# Side-chain substitutions in a minibinder for a phage tail assembly chaperone

A largely helical surface that mixes methionine, leucine and aromatic side chains with charged and polar groups poses a double problem: a binder must cover the nonpolar atoms without stranding the polar ones. The site considered here, on a phage tail assembly chaperone protein from Nitrosomonadales, is such a surface. All structures and binding effects described are computational estimates that experiments would have to confirm.

Target sequence: MFYSPSTFGFYHPSIHGDNIPVDAVEITIDEHAALLYGQSQGKRIVADQLGRPVLADPLPPTATVMIAAALARINAAYEGAVASMTAGYPEDEVRSWTKQETEAREWLKDPATATPWIDGAVLARGIAKADLVTKIIENANLFAPMHGELTGKRQKLRDQIGALGASPTQQQLDAIRW

Starting binder sequence: MTIEEVEKLFEKVKKTDDVKLIYELGILTFKEFKRYAKSDEENAEEIAERFFPLHVRIFKVVLQKNPV

In silico complex, binder last:
Amino acid sequence: MFYSPSTFGFYHPSIHGDNIPVDAVEITIDEHAALLYGQSQGKRIVADQLGRPVLADPLPPTATVMIAAALARINAAYEGAVASMTAGYPEDEVRSWTKQETEAREWLKDPATATPWIDGAVLARGIAKADLVTKIIENANLFAPMHGELTGKRQKLRDQIGALGASPTQQQLDAIRW
Amino acid sequence: MTIEEVEKLFEKVKKTDDVKLIYELGILTFKEFKRYAKSDEENAEEIAERFFPLHVRIFKVVLQKNPV
């Protein structure tokens, strides 16, 4: 078994023949297995000064990766907060509340307004349209301010992360939290 | 009303069937938040952190008692 430091590849004489790179160094089958095991555990295989394969610690994350992780963390916290305050309602139904509000408010201004969402809902539920419109507006009056506040908090934290620039430290990113 | 006064009233009425009153406390909670935050903009975030949990608690009770 051979390792080439220039190609970062493992080679076998019975498979690769004369195509083994000239810089390849011989390793045992047990050495090869130990290297692959270390790689499977998150280590990197690198060449030492003699061109021999050895295990090294993983590279630290780039600034781009750290920024993305920080954004993902605040987005997940935001989604959890919205889900927590709307507990008991399916996510797809909550997504429809803005549409419901728009139809209900426009219909109160002008009863000729088309309300396809509300019309389907009252038909399926067998309830009075005016009663559903009242519930929709009462729900929207409580929900909209809270959702706006949560969304604003997420946007503020996103902007604080952006203000750190292209090369923030992990400590700077960890200080910006929900 | 102060946030403490709103909270005391909510604790009294949250187990009743007076959903209209509980709903109106939710509206009042947001109005009081806006009023305090506008009067002290430097501390608006701290004011929001005091009011928001109460608003959420009231909203959850309204949703439970009067589902959309």
């Amino acid at each position: 078994m051979f390792y080439s430091p220039s190609t970062f590849g493992f080679y076998h004489p019975s498979i690769h023949g004369d195509n083994i790179p000239v810089d390849a160094v011989e390793i045992t089958i047990d050495e090869h297995a130990a290297l692959l095991y270390g790689q499977s555990q998150g280590k990197r295989i690198v060449a030492d000064q003699l061109g021999r394969p050895v295990l090294a610690d993983p590279l630290p994350p780039t600034a781009t990766v750290m920024i993305a992780a920080a954004l993902a963390r605040i987005n997940a916290a935001y989604e959890g907060a919205v889900a927590s305050m709307t507990a008991g309602y399916p996510e797809d139904e909550v997504r429809s509340w803005t549409k419901q509000e728009t139809e209900a408010r426009e219909w109160l201004k002008d009863p000729a307004t088309a309300t396809p969402w509300i019309d389907g809902a009252v038909l399926a539920r067998g309830i009075a349209k005016a009663d559903l419109v009242t519930k929709i507006i009462e729900n929207a009056n409580l929900f909209a301010p809270m959702h706006g506040e949560l969304t604003g908090k997420r946007q503020k934290l996103r902007d604080q992360i952006g203000a750190l620039g292209a090369s923030p430290t992990q400590q700077q990113l960890d200080a910006i939290r929900w | 009303m102060t946030i403490e006064e709103v909270e005391k009233l909510f604790e009294k009425v949250k187990k009743t069937d007076d959903v209209k009153l509980i709903y109106e406390l939710g509206i009042l909670t947001f109005k009081e938040f806006k009023r305090y935050a506008k009067s002290d903009e430097e501390n608006a975030e701290e004011i929001a952190e005091r009011f928001f949990p109460l608003h959420v608690r009231i909203f959850k009770v309204v949703l439970q008692k009067n589902p959309v």

The 68-residue binder faces the target with helix 2, helix 3 and its C-terminal tail. Each trial is compared with the baseline, the most favorable design up to that point, beginning with the starting sequence. Substituted residues always belong to the binder, and their contact partners to the target.

## 1. F33->A/F59->L

Binder F33, in helix 2, grazes target E149, while F59, in helix 3, lies against W97, L142, F143 and M146. Predicted affinity falls sharply, and the baseline stays. The variant cannot be placed reliably on the target. Shrinking both side chains probably removes nonpolar coverage, although their effects cannot be separated.

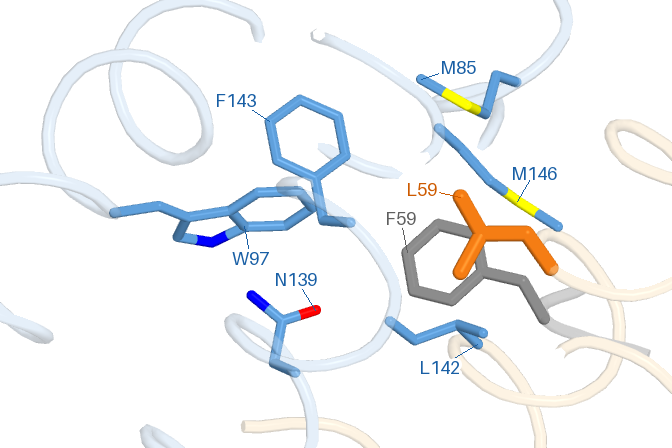
F59->L beside target W97, L142, F143 and M146, with the old side chain gray, the new one orange and target residues blue. In every panel, a dashed line is a polar contact in that particular model; the discussion ignores those that don't recur across predictions.

## 2. F52->W/F59->L

Both phenylalanines belong to helix 3: F52 covers target M146, E149 and L150, and F59 shares M146 with it. Computed binding goes far down, so the pair is dropped. No dependable binding mode emerges. The recurring leucine is a suspect, but the larger ring at 52 may also fit poorly.

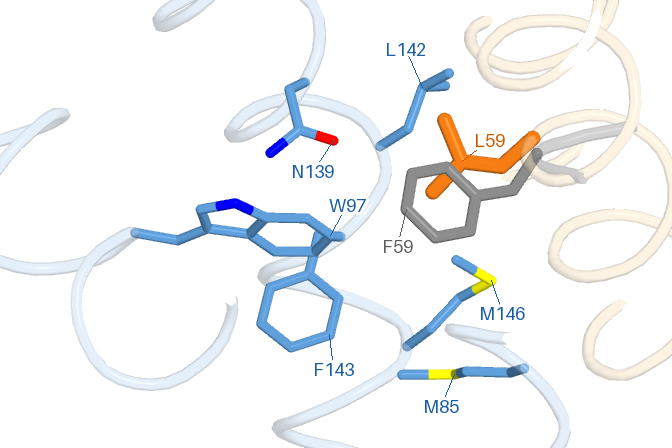
F59->L laid onto the baseline pose, near target W97, L142, F143 and M146.

## 3. I27->P

Binder I27 rests on target N141 and L142 from within helix 2. The predicted effect is strongly negative, and isoleucine is retained. The variant's position on the target is uncertain. Proline lacks the amide hydrogen needed for helical hydrogen bonding, so it probably distorts the helix as well as removing a branched nonpolar contact.

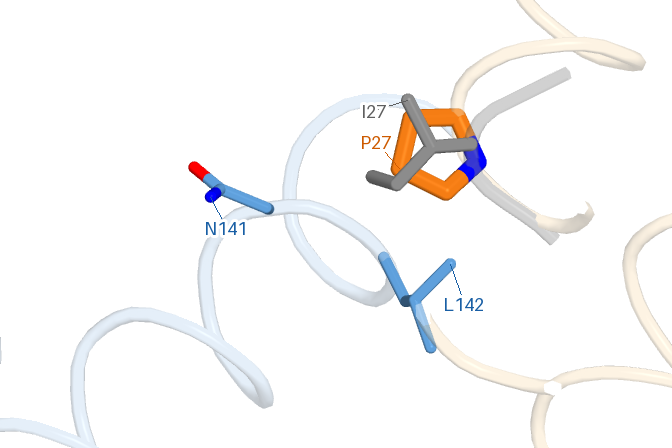
I27->P beside target N141 and L142.

## 4. K20->E

Binder K20, early in helix 2, forms a salt bridge with target E138. With the charge reversed, predicted binding is stronger, and this variant becomes the baseline.

E20 now sits near the like-charged E138, and the salt bridge from binder E45 to target K156 also disappears. Elsewhere, binder F30 reaches M146, F33 settles against E149, and H55 hydrogen-bonds to the backbone of L142. Local electrostatics do not explain the gain; a small shift in how the helices are seated may outweigh the lost ion pairs.

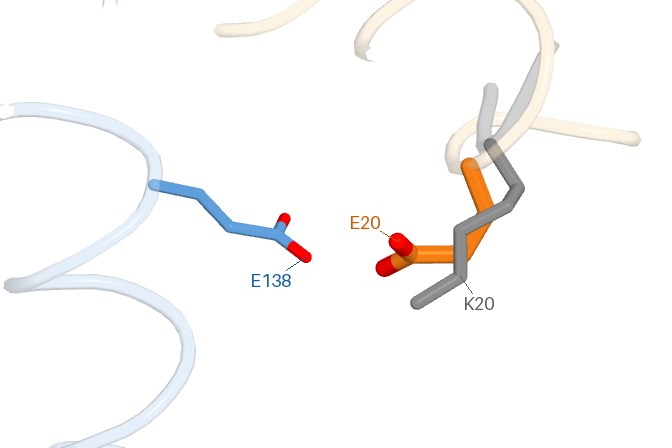
K20->E near target E138.

## 5. F30->W/V56->A

In helix 2, F30 covers target P145 and M146; in helix 3, V56 contacts M85. Predicted affinity rises, and both substitutions enter the baseline. W30 keeps the earlier partners and extends to E149, whereas A56 only brushes M146. The broader indole ring plausibly covers more of the target helix, but neither substitution is tested alone.

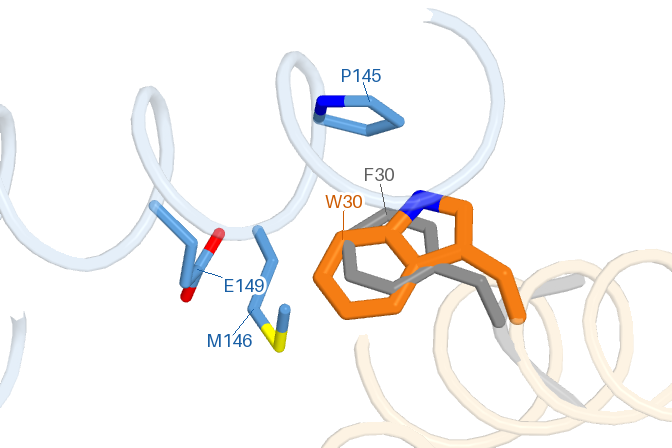
F30->W against target P145, M146 and E149.

## 6. Y23->F

Binder Y23, in helix 2, lies along target E138, N141 and L142 and hydrogen-bonds to N141. Predicted affinity is much lower with phenylalanine, which is discarded. The model yields no trustworthy complex. Because only the hydroxyl is removed, its hydrogen bond to N141 probably helps locate the binder.

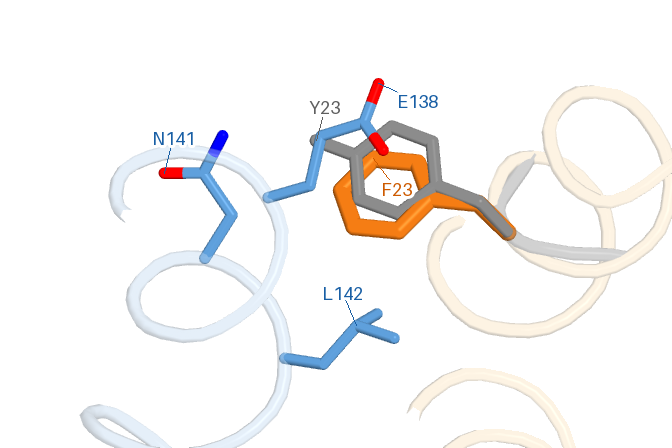
Y23->F laid onto the baseline pose, beside target E138, N141 and L142.

## 7. F59->V/L63->N

F59 now contacts target M85, W97, L142, F143 and M146, and L63, a helical turn later, touches Y89. Computed binding goes down steeply, leaving the baseline in place. V59 retains L142 and M146 but no longer reaches the other partners. N63 still meets Y89, while binder N66 loses contact with K135. Valine seems too short for this hydrophobic patch, though the polar residue at 63 may contribute.

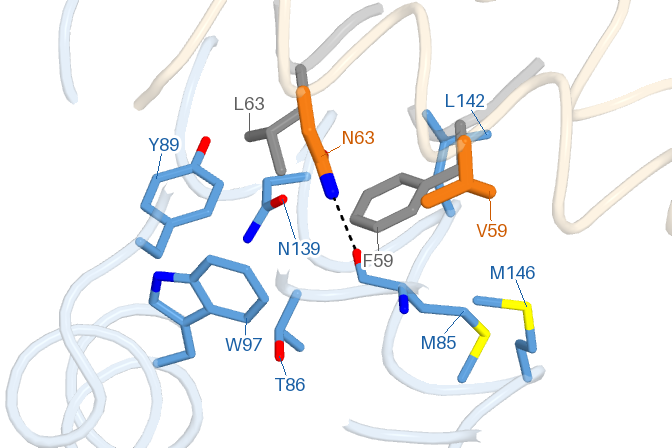
F59->V/L63->N near target M85, Y89, W97, L142 and M146.

## 8. K60->I/L63->Q/V68->G

Binder K60 hydrogen-bonds to the backbone of target S84, and L63 leans on Y89. The terminal V68 touches N139 and makes backbone hydrogen bonds to Y89 and R125. Predicted binding is far weaker, and none of the three is kept. No well-defined complex results. Losing a hydrogen-bond donor, making position 63 polar and loosening the tail could each be responsible.

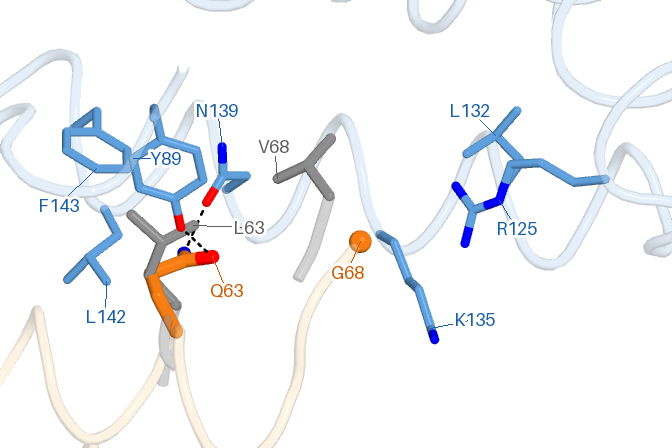
L63->Q/V68->G near target Y89, R125, K135 and N139.

## 9. K60->T/L63->Y

These helix 3 positions again start from contacts with the target's S84 backbone and Y89, respectively. Predicted affinity falls a long way; the baseline stands. The binding mode is unresolved. Threonine may be too short to replace lysine's hydrogen bond, and tyrosine may crowd Y89, but the pairing leaves the cause open.

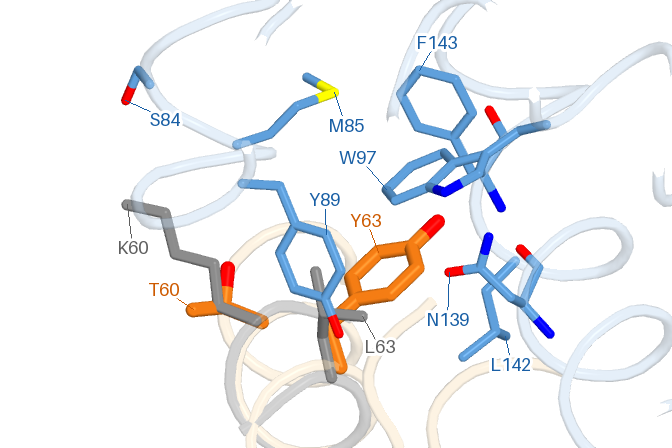
K60->T/L63->Y laid onto the baseline pose, near target S84, M85, Y89 and W97.

## 10. V68->A

The binder's last residue meets target N139, with its backbone bonded to Y89 and R125. The predicted effect is negative, so valine remains. A68 keeps the R125 bond but lies against K135 and I136. The Y89 bond passes to the backbone of binder L63, and P67 loses its backbone bond to K135. Valine's extra bulk may seat the tail more favorably.

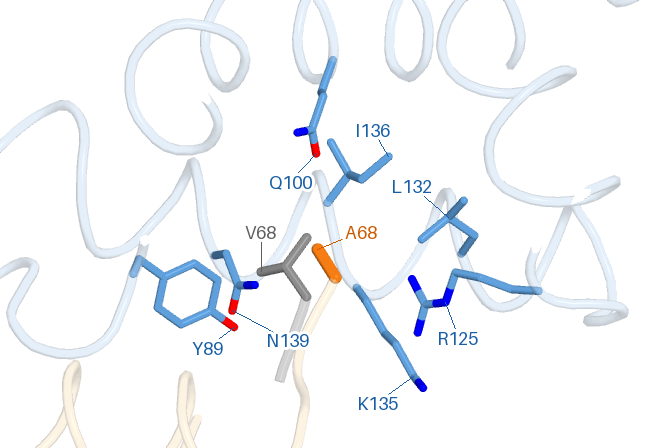
V68->A among target Y89, R125, K135, I136 and N139.

## 11. G26->N/F59->P

G26, in helix 2, makes only marginal contact with target L142, while F59 occupies the patch around W97, F143 and M146. Computed binding goes down drastically, and the variant is set aside. Its placement is unreliable. Proline probably disrupts helix 3 while removing the aromatic ring, and asparagine may not fit the space left by glycine.

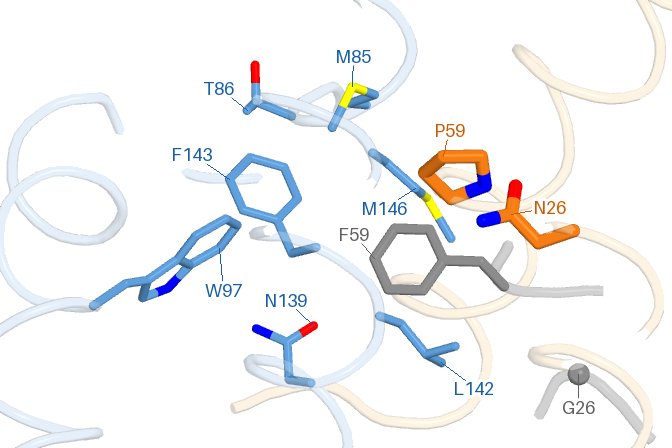
G26->N/F59->P near target M85, W97, L142, F143 and M146.

## 12. A37->K/A56->Y/P67->R

A37, in helix 2, has no persistent partner; A56 brushes target M146; and the backbone of P67, in the tail, bonds to K135. Predicted affinity is higher, and all three pass into the baseline.

Y56 lies across S84, M85 and M146 and hydrogen-bonds to both the side chain and backbone of S84. K37 just reaches E149, and the R67 backbone bonds to R125. Binder K60 gains bonds to the backbone of M85 and A87, and the L63 backbone gains one to Y89. In exchange, F59 leaves W97, and V68 gives up its bonds to Y89 and R125. Tyrosine suits a spot where methionines border polar groups, which may explain the gain, but its share is not isolated.

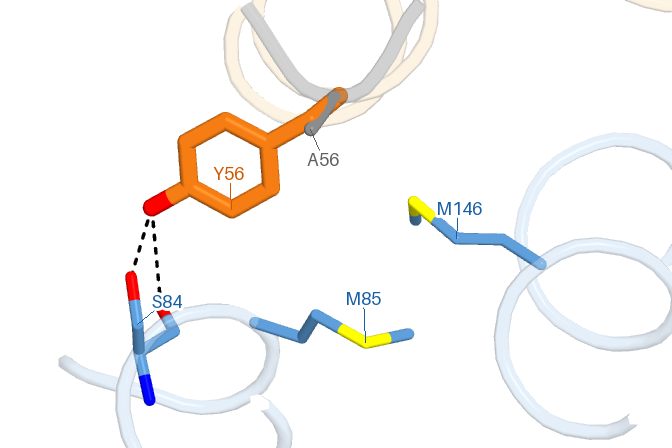
A56->Y beside target S84, M85 and M146.

## 13. T29->V/Q64->E

Neither T29 in helix 2 nor Q64 in helix 3 touches the target consistently. Predicted binding is weaker, and the baseline is unchanged. The replacements also lack lasting partners, so contacts do not account for the result.

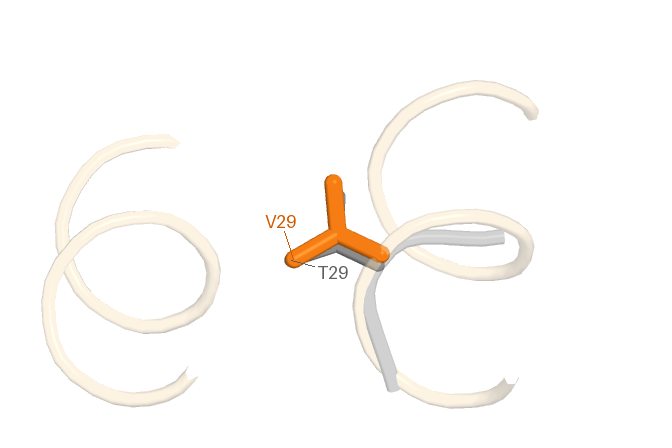
T29->V, with no target residue close enough to show.

## 14. T16->S

T16 lies in the loop before helix 2, without a regular target partner. Predicted affinity falls, so threonine stays. S16 makes no stable contact either; an indirect effect on the loop is possible, but the interface offers no explanation.

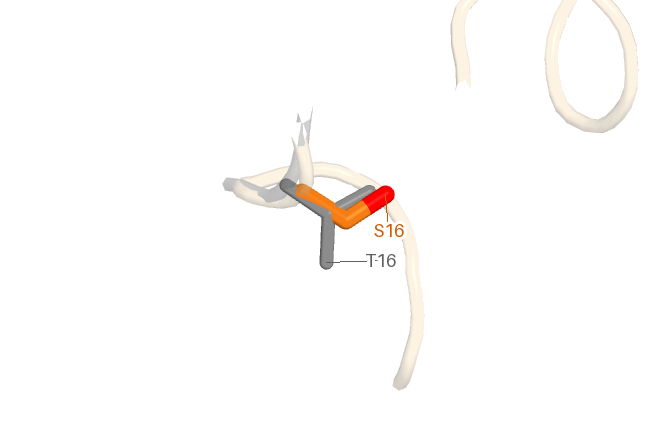
T16->S, with no target residue near enough to draw.

## 15. F59->L

In the current baseline, F59 touches target M85, L142, F143 and M146. Computed binding goes down, and phenylalanine is kept. L59 holds L142 and F143 but loses both methionines. The binder's C-terminal end also adjusts: the N66 backbone bonds to N139, and R67 trades its R125 bond for contact with Y89 and a bond to the G88 backbone. This single substitution suggests that hydrophobicity alone is insufficient and that the ring's reach matters, consistent with the earlier variants at 59.

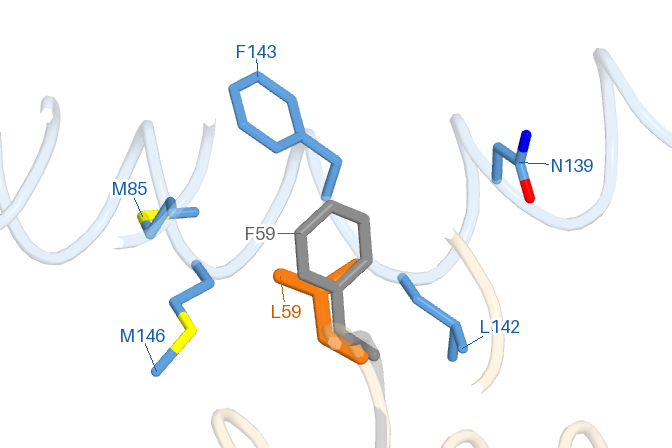
F59->L among target M85, L142, F143 and M146.

## 16. W30->Y/H55->Y/Y56->Q

W30 spans target P145, M146 and E149. H55 touches L142 and M146 and bonds to the L142 backbone, while Y56 engages S84, M85 and M146. Predicted affinity is lower, and the set is not adopted. Y55 preserves histidine's contacts, but Y30 reaches only P145. Q56 keeps the methionines without bonding to S84, and binder K60 loses its bonds to the backbone of S84, M85 and A87. Reduced coverage and the lost polar network are both plausible causes.

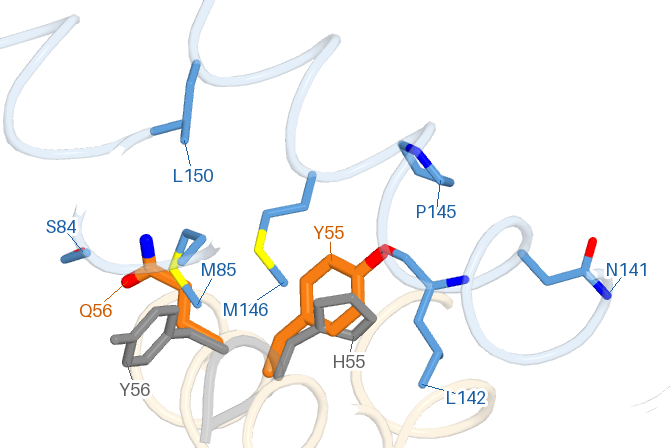
H55->Y/Y56->Q near target S84, M85, L142 and M146.

## 17. T29->V/D40->K

T29 and D40, the latter in the loop between helices 2 and 3, have no sustained target contacts. The predicted effect is severely negative, and the baseline holds. No credible complex is obtained, and contacts cannot say why. Valine at 29 or the charge reversal might disturb the binder's own fold.

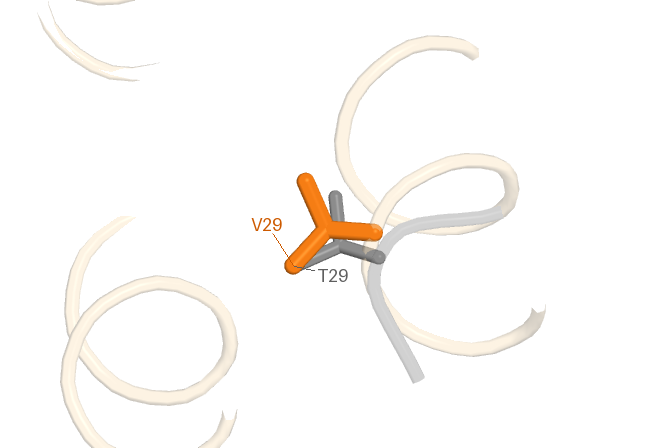
T29->V, with no target residue within drawing range.

## 18. P53->A

P53 sits in helix 3 without a lasting target contact. Computed binding is essentially unchanged, and the baseline keeps proline. A53 likewise has no partner, and alanine's greater helix propensity brings no evident benefit.

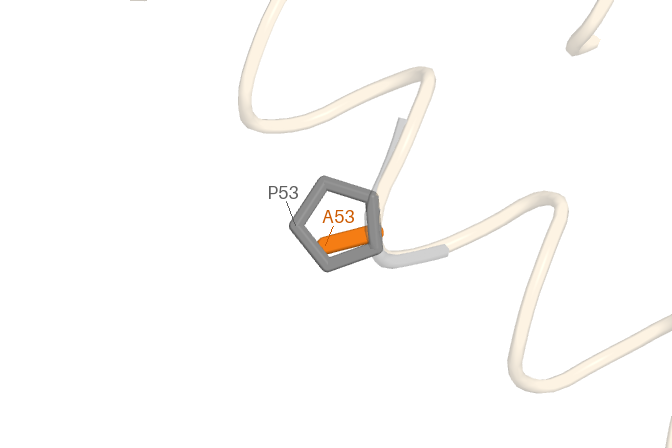
P53->A, with no target residue close enough to appear.

## Final design and what the target favors

The best design overall comes from trial 12 and differs from the start by K20->E/F30->W/A37->K/V56->Y/P67->R. Its predicted binding is far stronger, and its interface is modelled with confidence.

Final binder sequence: MTIEEVEKLFEKVKKTDDVELIYELGILTWKEFKRYKKSDEENAEEIAERFFPLHYRIFKVVLQKNRV

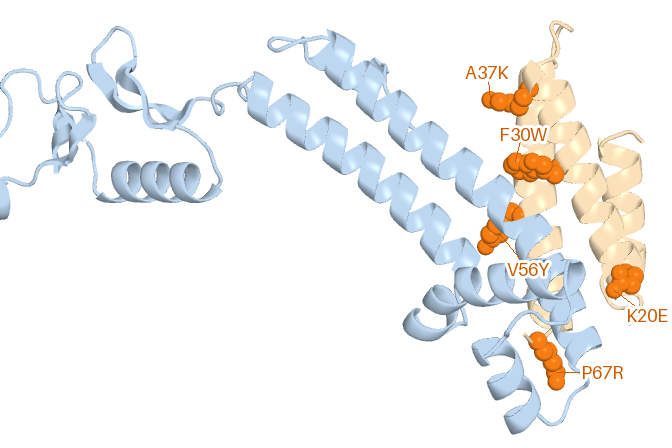
The final complex, with the target pale blue, the binder pale orange and side chains that differ from the start as orange spheres.

The predictions favor broad aromatic coverage of target M85, L142, F143, P145 and M146. Binder position 59 prefers phenylalanine to the smaller residues tried, and tryptophan at 30 extends the coverage to E149. Nonpolar I27, F52, V62 and L63 complete this face, although their individual requirements are less well defined.

At the edges, the predictions favor side chains that combine length with hydrogen bonding: tyrosine at 23 for target N141, tyrosine at 56 for S84, and lysine at 60 for the backbone of S84, M85 and A87. Only the first is supported by a single substitution. Valine is preferred to alanine at 68, and glutamate to lysine at 20, despite the nearby target E138.

The modelled results argue against shrinking position 59, removing the hydroxyl at 23, introducing proline into the contact faces of the helices, and assuming that positions away from the interface can be changed without cost.